Design review of a nanobody against a Conchiformibius HAD family hydrolase

Target, a HAD family hydrolase from Conchiformibius: MIIFLDFDGVLHPNLALRQGSRLWQQLPVFTTFLSQKEWADCAVVVSSSWRIGRDLAQLQTVFPPDLRPRIIGTTPILHTHNRTRGSRQREIECWLRDFAYPADAWLALDDTAWYFDEHCPHLFLCNGQTGLIHADLPRLHAQLHTLSAKPLP

Starting nanobody, numbered sequentially along the chain: QVQLQESGGGLVQAGGSLKLSCTASGLTSSIYAMGWFRQIARKKREFVASILIGTGSTNYLDSVKGRFIISRDDAKNTLYLQMNSLKPEDTAVYYCAATNYGILARSERFYSYWGQGTQVTVSS

Backbone model:
Amino acid sequence: MIIFLDFDGVLHPNLALRQGSRLWQQLPVFTTFLSQKEWADCAVVVSSSWRIGRDLAQLQTVFPPDLRPRIIGTTPILHTHNRTRGSRQREIECWLRDFAYPADAWLALDDTAWYFDEHCPHLFLCNGQTGLIHADLPRLHAQLHTLSAKPLP
Amino acid sequence: QVQLQESGGGLVQAGGSLKLSCTASGLTSSIYAMGWFRQIARKKREFVASILIGTGSTNYLDSVKGRFIISRDDAKNTLYLQMNSLKPEDTAVYYCAATNYGILARSERFYSYWGQGTQVTVSS
Repeated sequence: MIIFLDFDGVLHPNLALRQGSRLWQQLPVFTTFLSQKEWADCAVVVSSSWRIGRDLAQLQTVFPPDLRPRIIGTTPILHTHNRTRGSRQREIECWLRDFAYPADAWLALDDTAWYFDEHCPHLFLCNGQTGLIHADLPRLHAQLHTLSAKPLP
Repeated sequence: QVQLQESGGGLVQAGGSLKLSCTASGLTSSIYAMGWFRQIARKKREFVASILIGTGSTNYLDSVKGRFIISRDDAKNTLYLQMNSLKPEDTAVYYCAATNYGILARSERFYSYWGQGTQVTVSS
């Protein structure tokens, strides 16, 4: 299972980004989830705009040292001047193809539905005003179980 | 800096068994997954099996599922591939590989360290 992870509106509220303070305040919710035994096989690929101009080692420093090996890459930056509907999903799908990973064995944590196809079953839509919260975790677990149980087409 | 050394290759009749070993040395604390690849002459290297260090979770090429067993002895830093019910199509050079990433990777692009390979020949 691959988790494609957005930062803004997920690991902190969007307001924290604008003020440049209290970044990563929701990171403990994500790292507590990722540290559970049942998800120990999950790897993380960064889909955030934070990947622009940063290498993987720099992005890994956001996370506790024991979790850094599970942050394995970034999605490609598709060089377009205009945003299109589903553009982040296209980048994710490109990564899955380039690394020969199963096309249905992924979930995106993101706060922006526009970047994904309408009703994308792989999207866990976070509230960008709060980021990921503990109350989200039961629904996140349920969606991951559904995605993990499906065989490849 | 990690060094990988395979052993256990050889000639075997169809239906027979072999056990490959791969000993890792050097900076092995930085390795989070290992795997086996094979190369049939003049073809692209293909994924055979991988194991995640820590959890022991495994992944296999479909054509070897149920016949091949990947395992690891953490104390010896040694990776194994038990190959049973061998077929002539399994004839290849088998490579041990390791990665600094915590993923059950099928793509050779994730693997930074490689052994020299060991020949397995299955006669009909």

All structures here are computed rather than measured, so every effect on binding is a prediction.

1. N100Q+Y101F changes two CDR3 residues: Asn100, which grazes target Pro69, and Tyr101, which rests against target Leu56 and Ile72. Predicted binding improves, and this candidate becomes the reference. Gln100 and Phe101 keep the same partners. A ring without a hydroxyl may better suit that aliphatic patch, though neither mutation is tested alone.

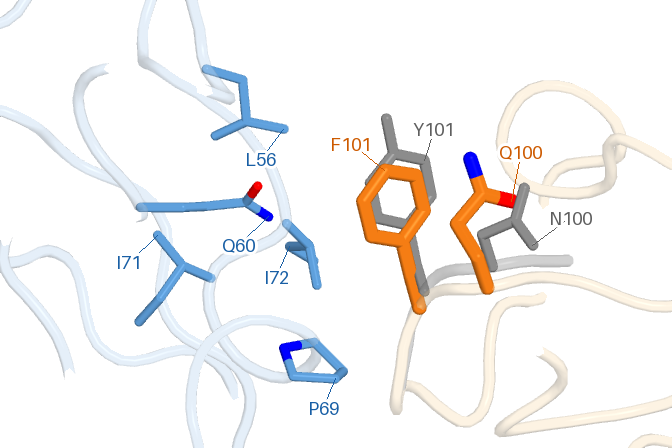
N100Q+Y101F near target Leu56, Pro69 and Ile72, with old side chains gray, new ones orange and target residues blue. Dashes in these pictures mark polar contacts in a single prediction; the text follows the consensus of the predictions, so the two can differ.

2. T55D+F101L+S107N alters binder Thr55, hydrogen-bonded to target Asp41, along with Phe101 on the aliphatic patch and Ser107 against target Phe99. For predicted binding, the combination is very harmful. No reliable binding geometry emerges. Repulsion between the new aspartate and Asp41 may contribute, as may the missing ring.

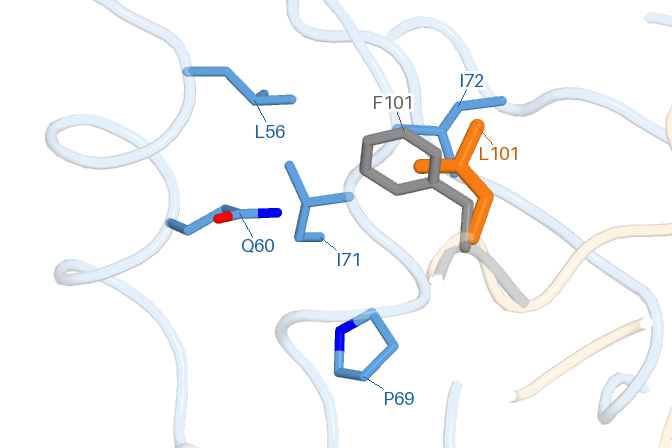
F101L laid onto the reference pose, near target Leu56 and Ile72.

3. L52Y+I103W+R106Y replaces binder Leu52, which touches target Asp41; Ile103, which sits among target Ile2, Ala43 and Ile72; and Arg106, which has no consistent partner. The computed effect on binding is strongly negative. The nanobody's placement becomes uncertain, perhaps because tryptophan is too large for the space isoleucine fills.

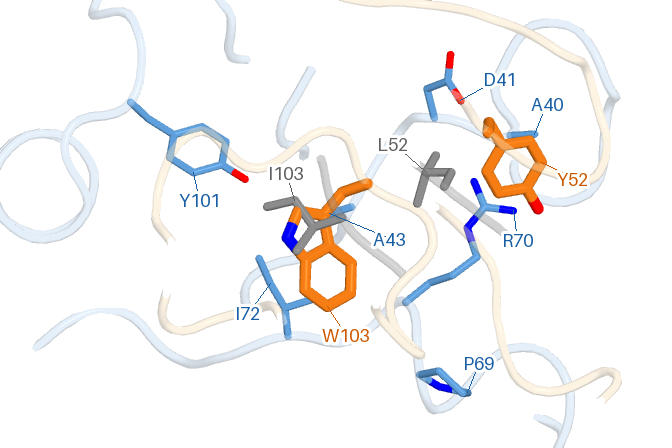
L52Y+I103W near target Asp41, Ala43 and Ile72.

4. L52K+S107Y changes the binder's Leu52, beside target Asp41, and Ser107, beside target Phe99. The pair is likely a major setback. Lysine could in principle pair with Asp41, but the model offers no dependable complex to show it. Crowding by the tyrosine is one possible cause.

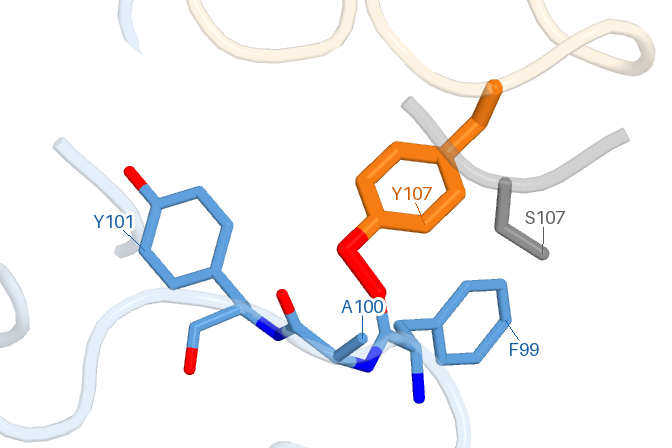
S107Y near target Phe99, Ala100 and Tyr101.

5. Y32V+F101G replaces two binder aromatics, CDR1 Tyr32 on target Pro69 and Phe101 on target Leu56 and Ile72. Against this target, the prediction is highly unfavorable. The binding mode is unresolved. Both mutations remove packing surface, and glycine may also loosen CDR3.

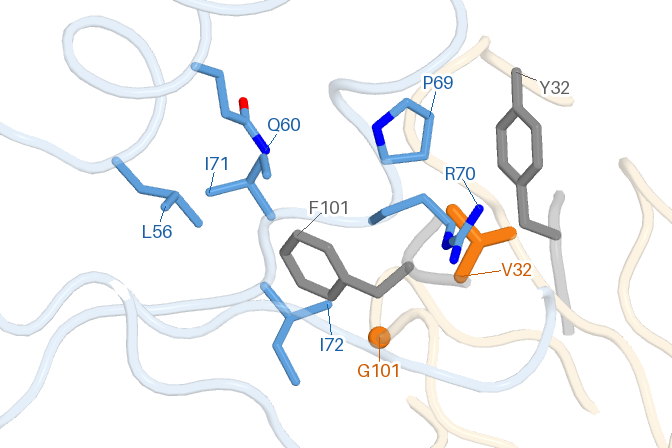
Y32V+F101G near target Leu56, Pro69 and Ile72.

6. T55S removes a methyl group from CDR2 Thr55, which hydrogen-bonds to target Asp41. Predicted binding remains comparable, and the reference is kept. Ser55 has no stable contact. Elsewhere, binder Arg106 gains packing against target Tyr101, while binder Arg109 loses its hydrogen bond to the backbone of target Asp98. These changes may offset one another, or the Thr55 bond may be worth little.

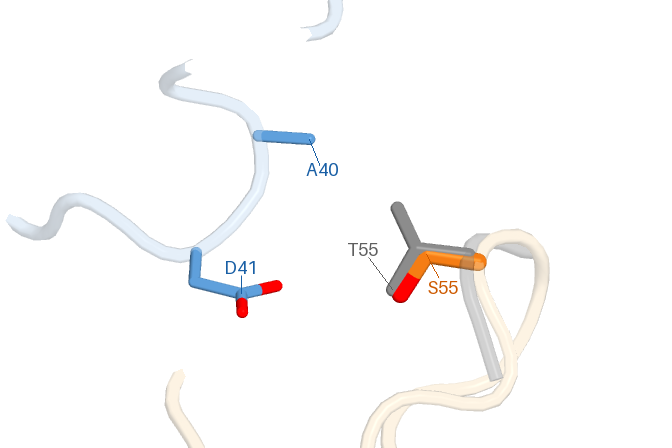
T55S near target Ala40 and Asp41.

7. S57E+F101V changes CDR2 Ser57, another hydrogen-bond partner of target Asp41, and binder Phe101 on the aliphatic patch. For binding, the pair is predicted to be severely harmful. The model cannot place this candidate with confidence. Glutamate may repel Asp41, and valine may be too short to span target Leu56 and Ile72.

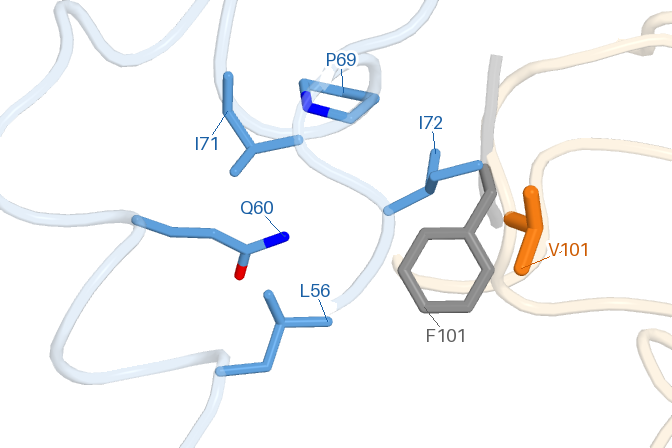
F101V near target Leu56 and Ile72.

8. L52V+F101L+G102N alters binder Leu52 at target Asp41, Phe101 at the aliphatic patch, and Gly102, whose backbone hydrogen-bonds to that of target Pro69. The expected effect is sharply negative. No trustworthy contacts can be read. A side chain at position 102 could obstruct the close approach of the backbones, but the other mutations may matter as much.

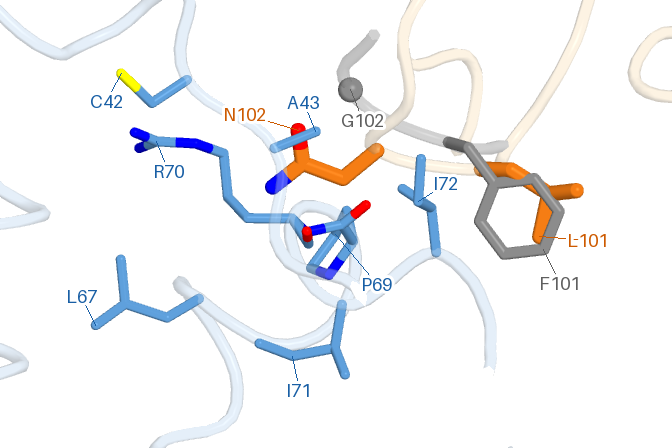
F101L+G102N laid onto the reference pose, near target Pro69, Arg70 and Ile72.

9. F101T puts a small polar residue where the binder's ring meets target Leu56 and Ile72. It is likely a large setback. This mutation alone leaves the model without a convincing complex, which suggests that the interface depends on a large hydrophobic side chain here.

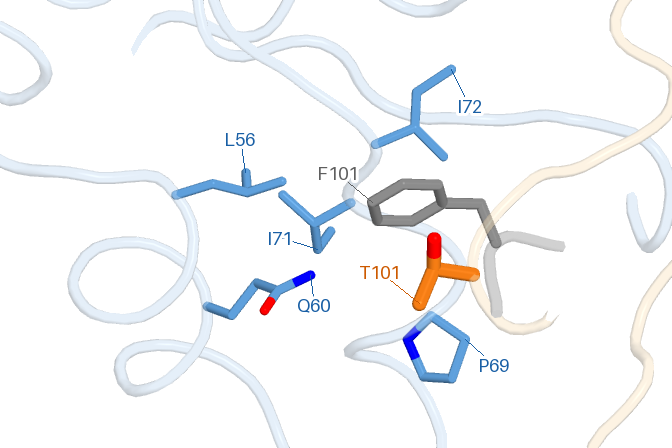
F101T near target Leu56, Pro69 and Ile72.

10. L52I+S107K+F110A changes binder Leu52 at target Asp41, Ser107 at target Phe99, and CDR3 Phe110, which nestles against target Ile72, Trp95 and Phe99. The predicted result is very unfavorable, with no settled orientation. Alanine would probably leave a gap in that largely aromatic cluster, although its share of the loss is not isolated.

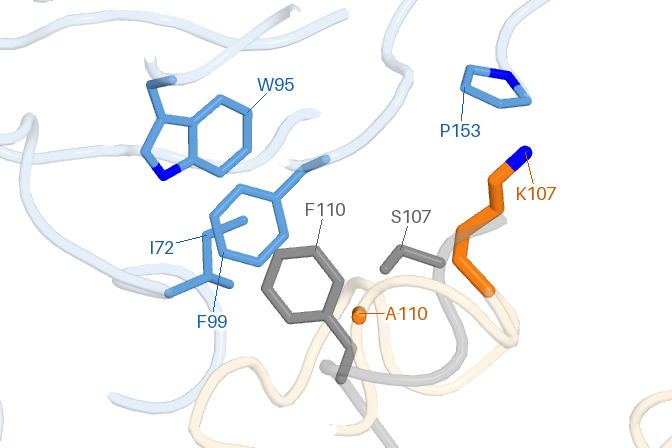
S107K+F110A near target Ile72, Trp95 and Phe99.

11. Y32R+L52S+F101I replaces binder Tyr32 on target Pro69, Leu52 on target Asp41, and Phe101 on target Leu56 and Ile72. Modeled binding deteriorates greatly, and the docking is unreliable. Isoleucine preserves hydrophobicity but not a flat face, so the loss of both rings is a plausible explanation.

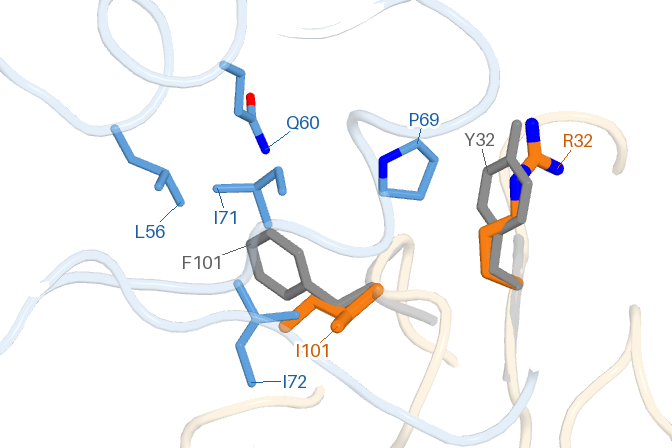
Y32R+F101I laid onto the reference pose, near target Leu56, Pro69 and Ile72.

12. S57N+R106F+R109S changes binder Ser57, bonded to target Asp41; Arg106, with no steady partner; and Arg109, which hydrogen-bonds to the backbone of target Asp98 and lies against target Phe99. For predicted binding, the set is harmful. The new contacts are uncertain, but serine probably lacks the reach to replace either interaction of Arg109.

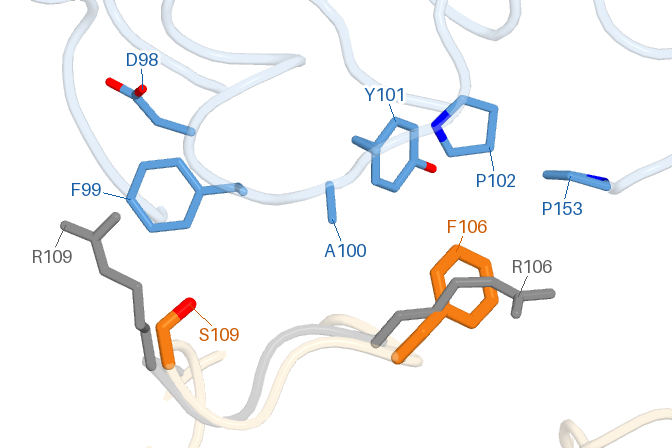
R106F+R109S near target Asp98, Phe99 and Tyr101.

13. L52R+F101L changes binder Leu52, against target Asp41, and Phe101, against target Leu56 and Ile72. The computed effect on binding is negative. Arg52 forms a salt bridge with Asp41 and a hydrogen bond to the backbone of target Ala40, but sits near the positive charge of target Arg70. Leu101 keeps Ile72 and loses Leu56. Repulsion and reduced packing may outweigh the new polar contacts.

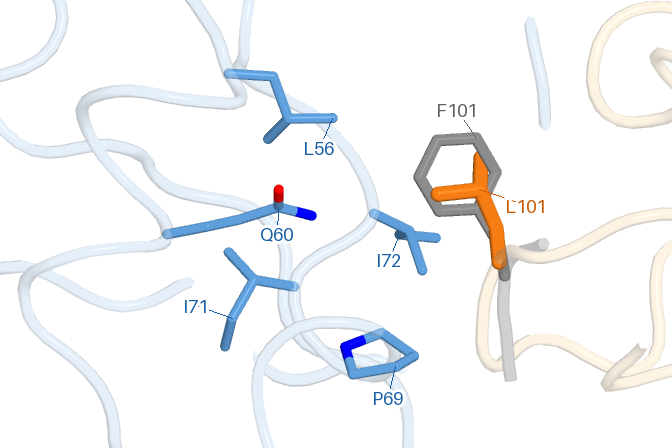
F101L near target Leu56 and Ile72.

14. A105L enlarges CDR3 Ala105, which makes no consistent contact with the target. It is likely a serious setback, and the model no longer finds a well-defined complex. The contacts do not explain this result.

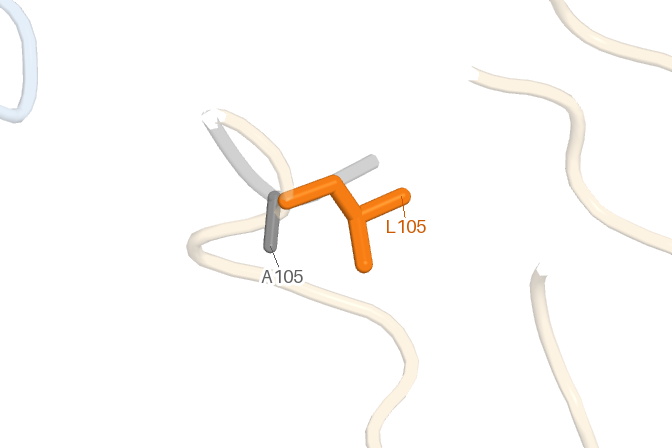
A105L laid onto the reference pose, with no target residue close enough to draw.

15. I103Q puts an amide in place of binder Ile103, which packs among target Ile2, Ala43 and Ile72. For this target, the prediction is strongly unfavorable. No credible binding geometry remains, plausibly because glutamine must shed water to enter a site whose nonpolar side chains offer no hydrogen bonds in return.

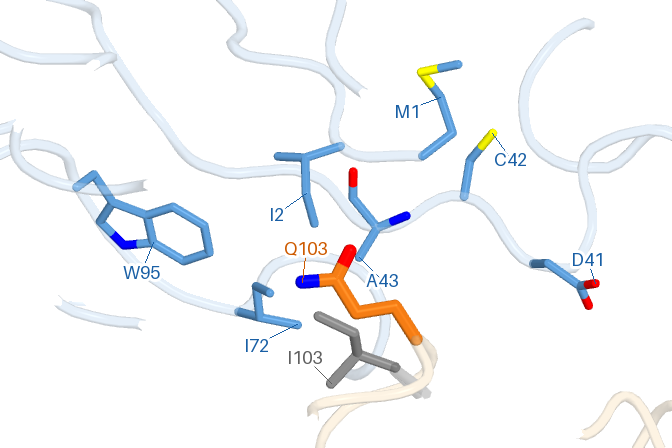
I103Q laid onto the reference pose, near target Ile2, Ala43 and Ile72.

16. I103V shortens the same binder residue, in contact with target Ile2, Ala43 and Ile72, by one carbon. Predicted binding improves, and this candidate becomes the reference. Val103 keeps Ala43 and Ile72 but no longer reaches Ile2. The contacts alone do not explain the gain; a smaller, still nonpolar side chain may let the loop seat more easily.

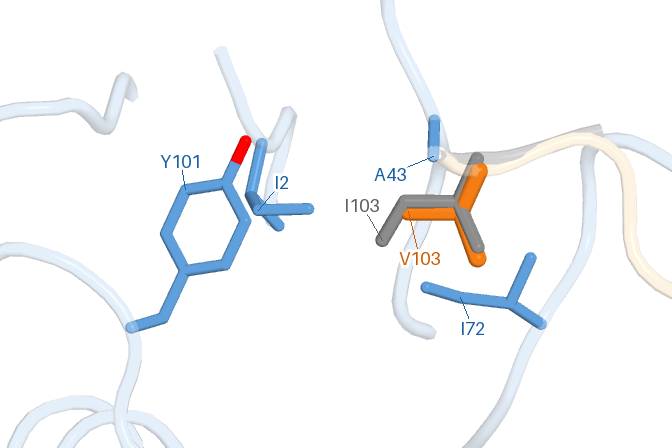
I103V near target Ile2, Ala43 and Ile72.

17. A33G+A105L+S107N changes CDR1 Ala33 and CDR3 Ala105, neither in steady contact with the target, and binder Ser107, which touches target Phe99. For predicted binding, the combination is beneficial, and it becomes the reference. Asn107 stays against Phe99 and adds a hydrogen bond to its backbone, Leu105 brushes target Ile72 and Tyr101, and Gly33 has no stable partner. The nanobody shifts, and its Leu52, Thr55 and Ser57 all leave target Asp41. The new bond may help, but no mutation can take sole credit. Since A105L alone fares badly, its effect appears to depend on the surrounding sequence.

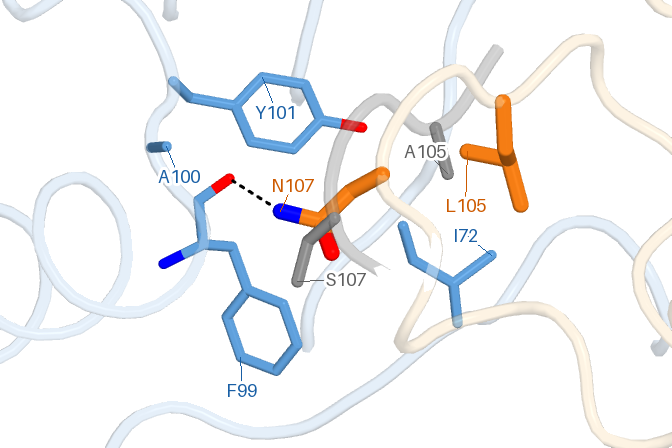
A105L+S107N near target Ile72, Phe99 and Tyr101.

18. F101Y+V103I+L105A restores three starting residues. In the reference, binder Phe101 meets target Leu56 and Ile72, Val103 now meets target Ala43 and Arg70, and Leu105 skims target Ile72 and Tyr101. The predicted effect is strongly negative. Binder Tyr101 keeps only Ile72, Ile103 keeps only Ala43, and Ala105 has no lasting contact. Thinner packing along CDR3 is the likely cause.

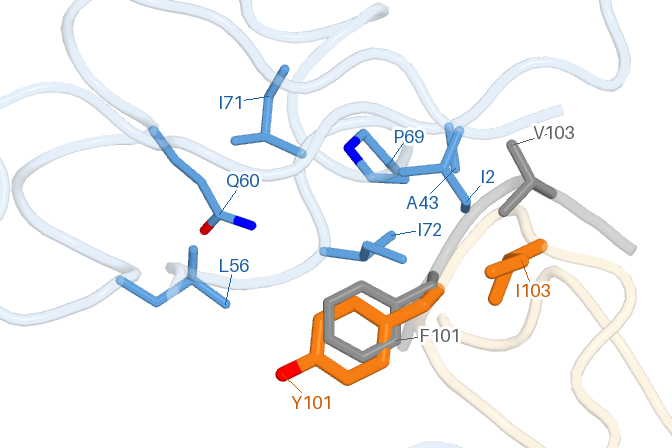
F101Y+V103I near target Ala43, Leu56 and Ile72.

The best design is candidate 17, which carries A33G+N100Q+Y101F+I103V+A105L+S107N. It is predicted to bind far better than the starting nanobody, and its interface is modeled with confidence.

Final sequence: QVQLQESGGGLVQAGGSLKLSCTASGLTSSIYGMGWFRQIARKKREFVASILIGTGSTNYLDSVKGRFIISRDDAKNTLYLQMNSLKPEDTAVYYCAATQFGVLLRNERFYSYWGQGTQVTVSS

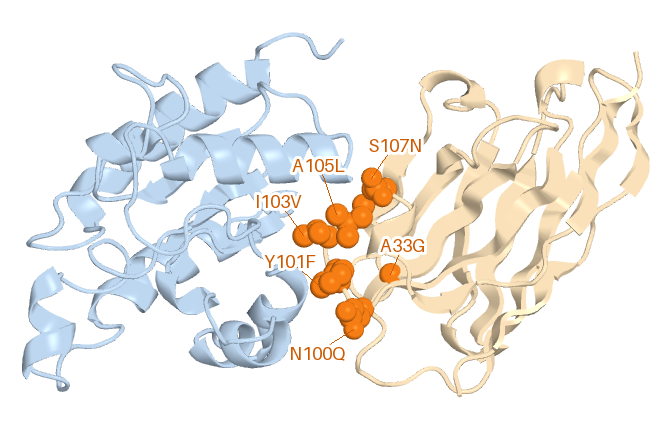
The final complex, with the target pale blue, the binder pale orange and side chains that differ from the start as orange spheres.

The predictions favor a mostly hydrophobic interface carried by CDR3. Binder position 101 does best with phenylalanine spanning target Leu56 and Ile72. Every candidate with a smaller residue there loses ground, although only threonine is tested alone. Position 103 favors a compact nonpolar side chain beside target Ala43, with valine ahead of isoleucine and glutamine far behind. Binder Phe110 lies against target Ile72, Trp95, Phe99 and Tyr101, and binder Tyr32 covers target Pro69. Both rings seem worth keeping, on evidence from combined mutations.

The favored hydrogen bonds go to the target's backbone: binder Gly102 to Pro69, Asn107 to Phe99, and Arg109 to Asp98. CDR2 contacts with target Asp41 appear dispensable in the final arrangement.

The predictions argue against shrinking the binder's aromatic anchors or making position 103 polar. More tentatively, they disfavor acidic residues near target Asp41 and large rings at binder positions 103 and 107. Binder Leu105 is best kept with Gly33, Val103 and Asn107, the only setting in which it accompanies a predicted gain.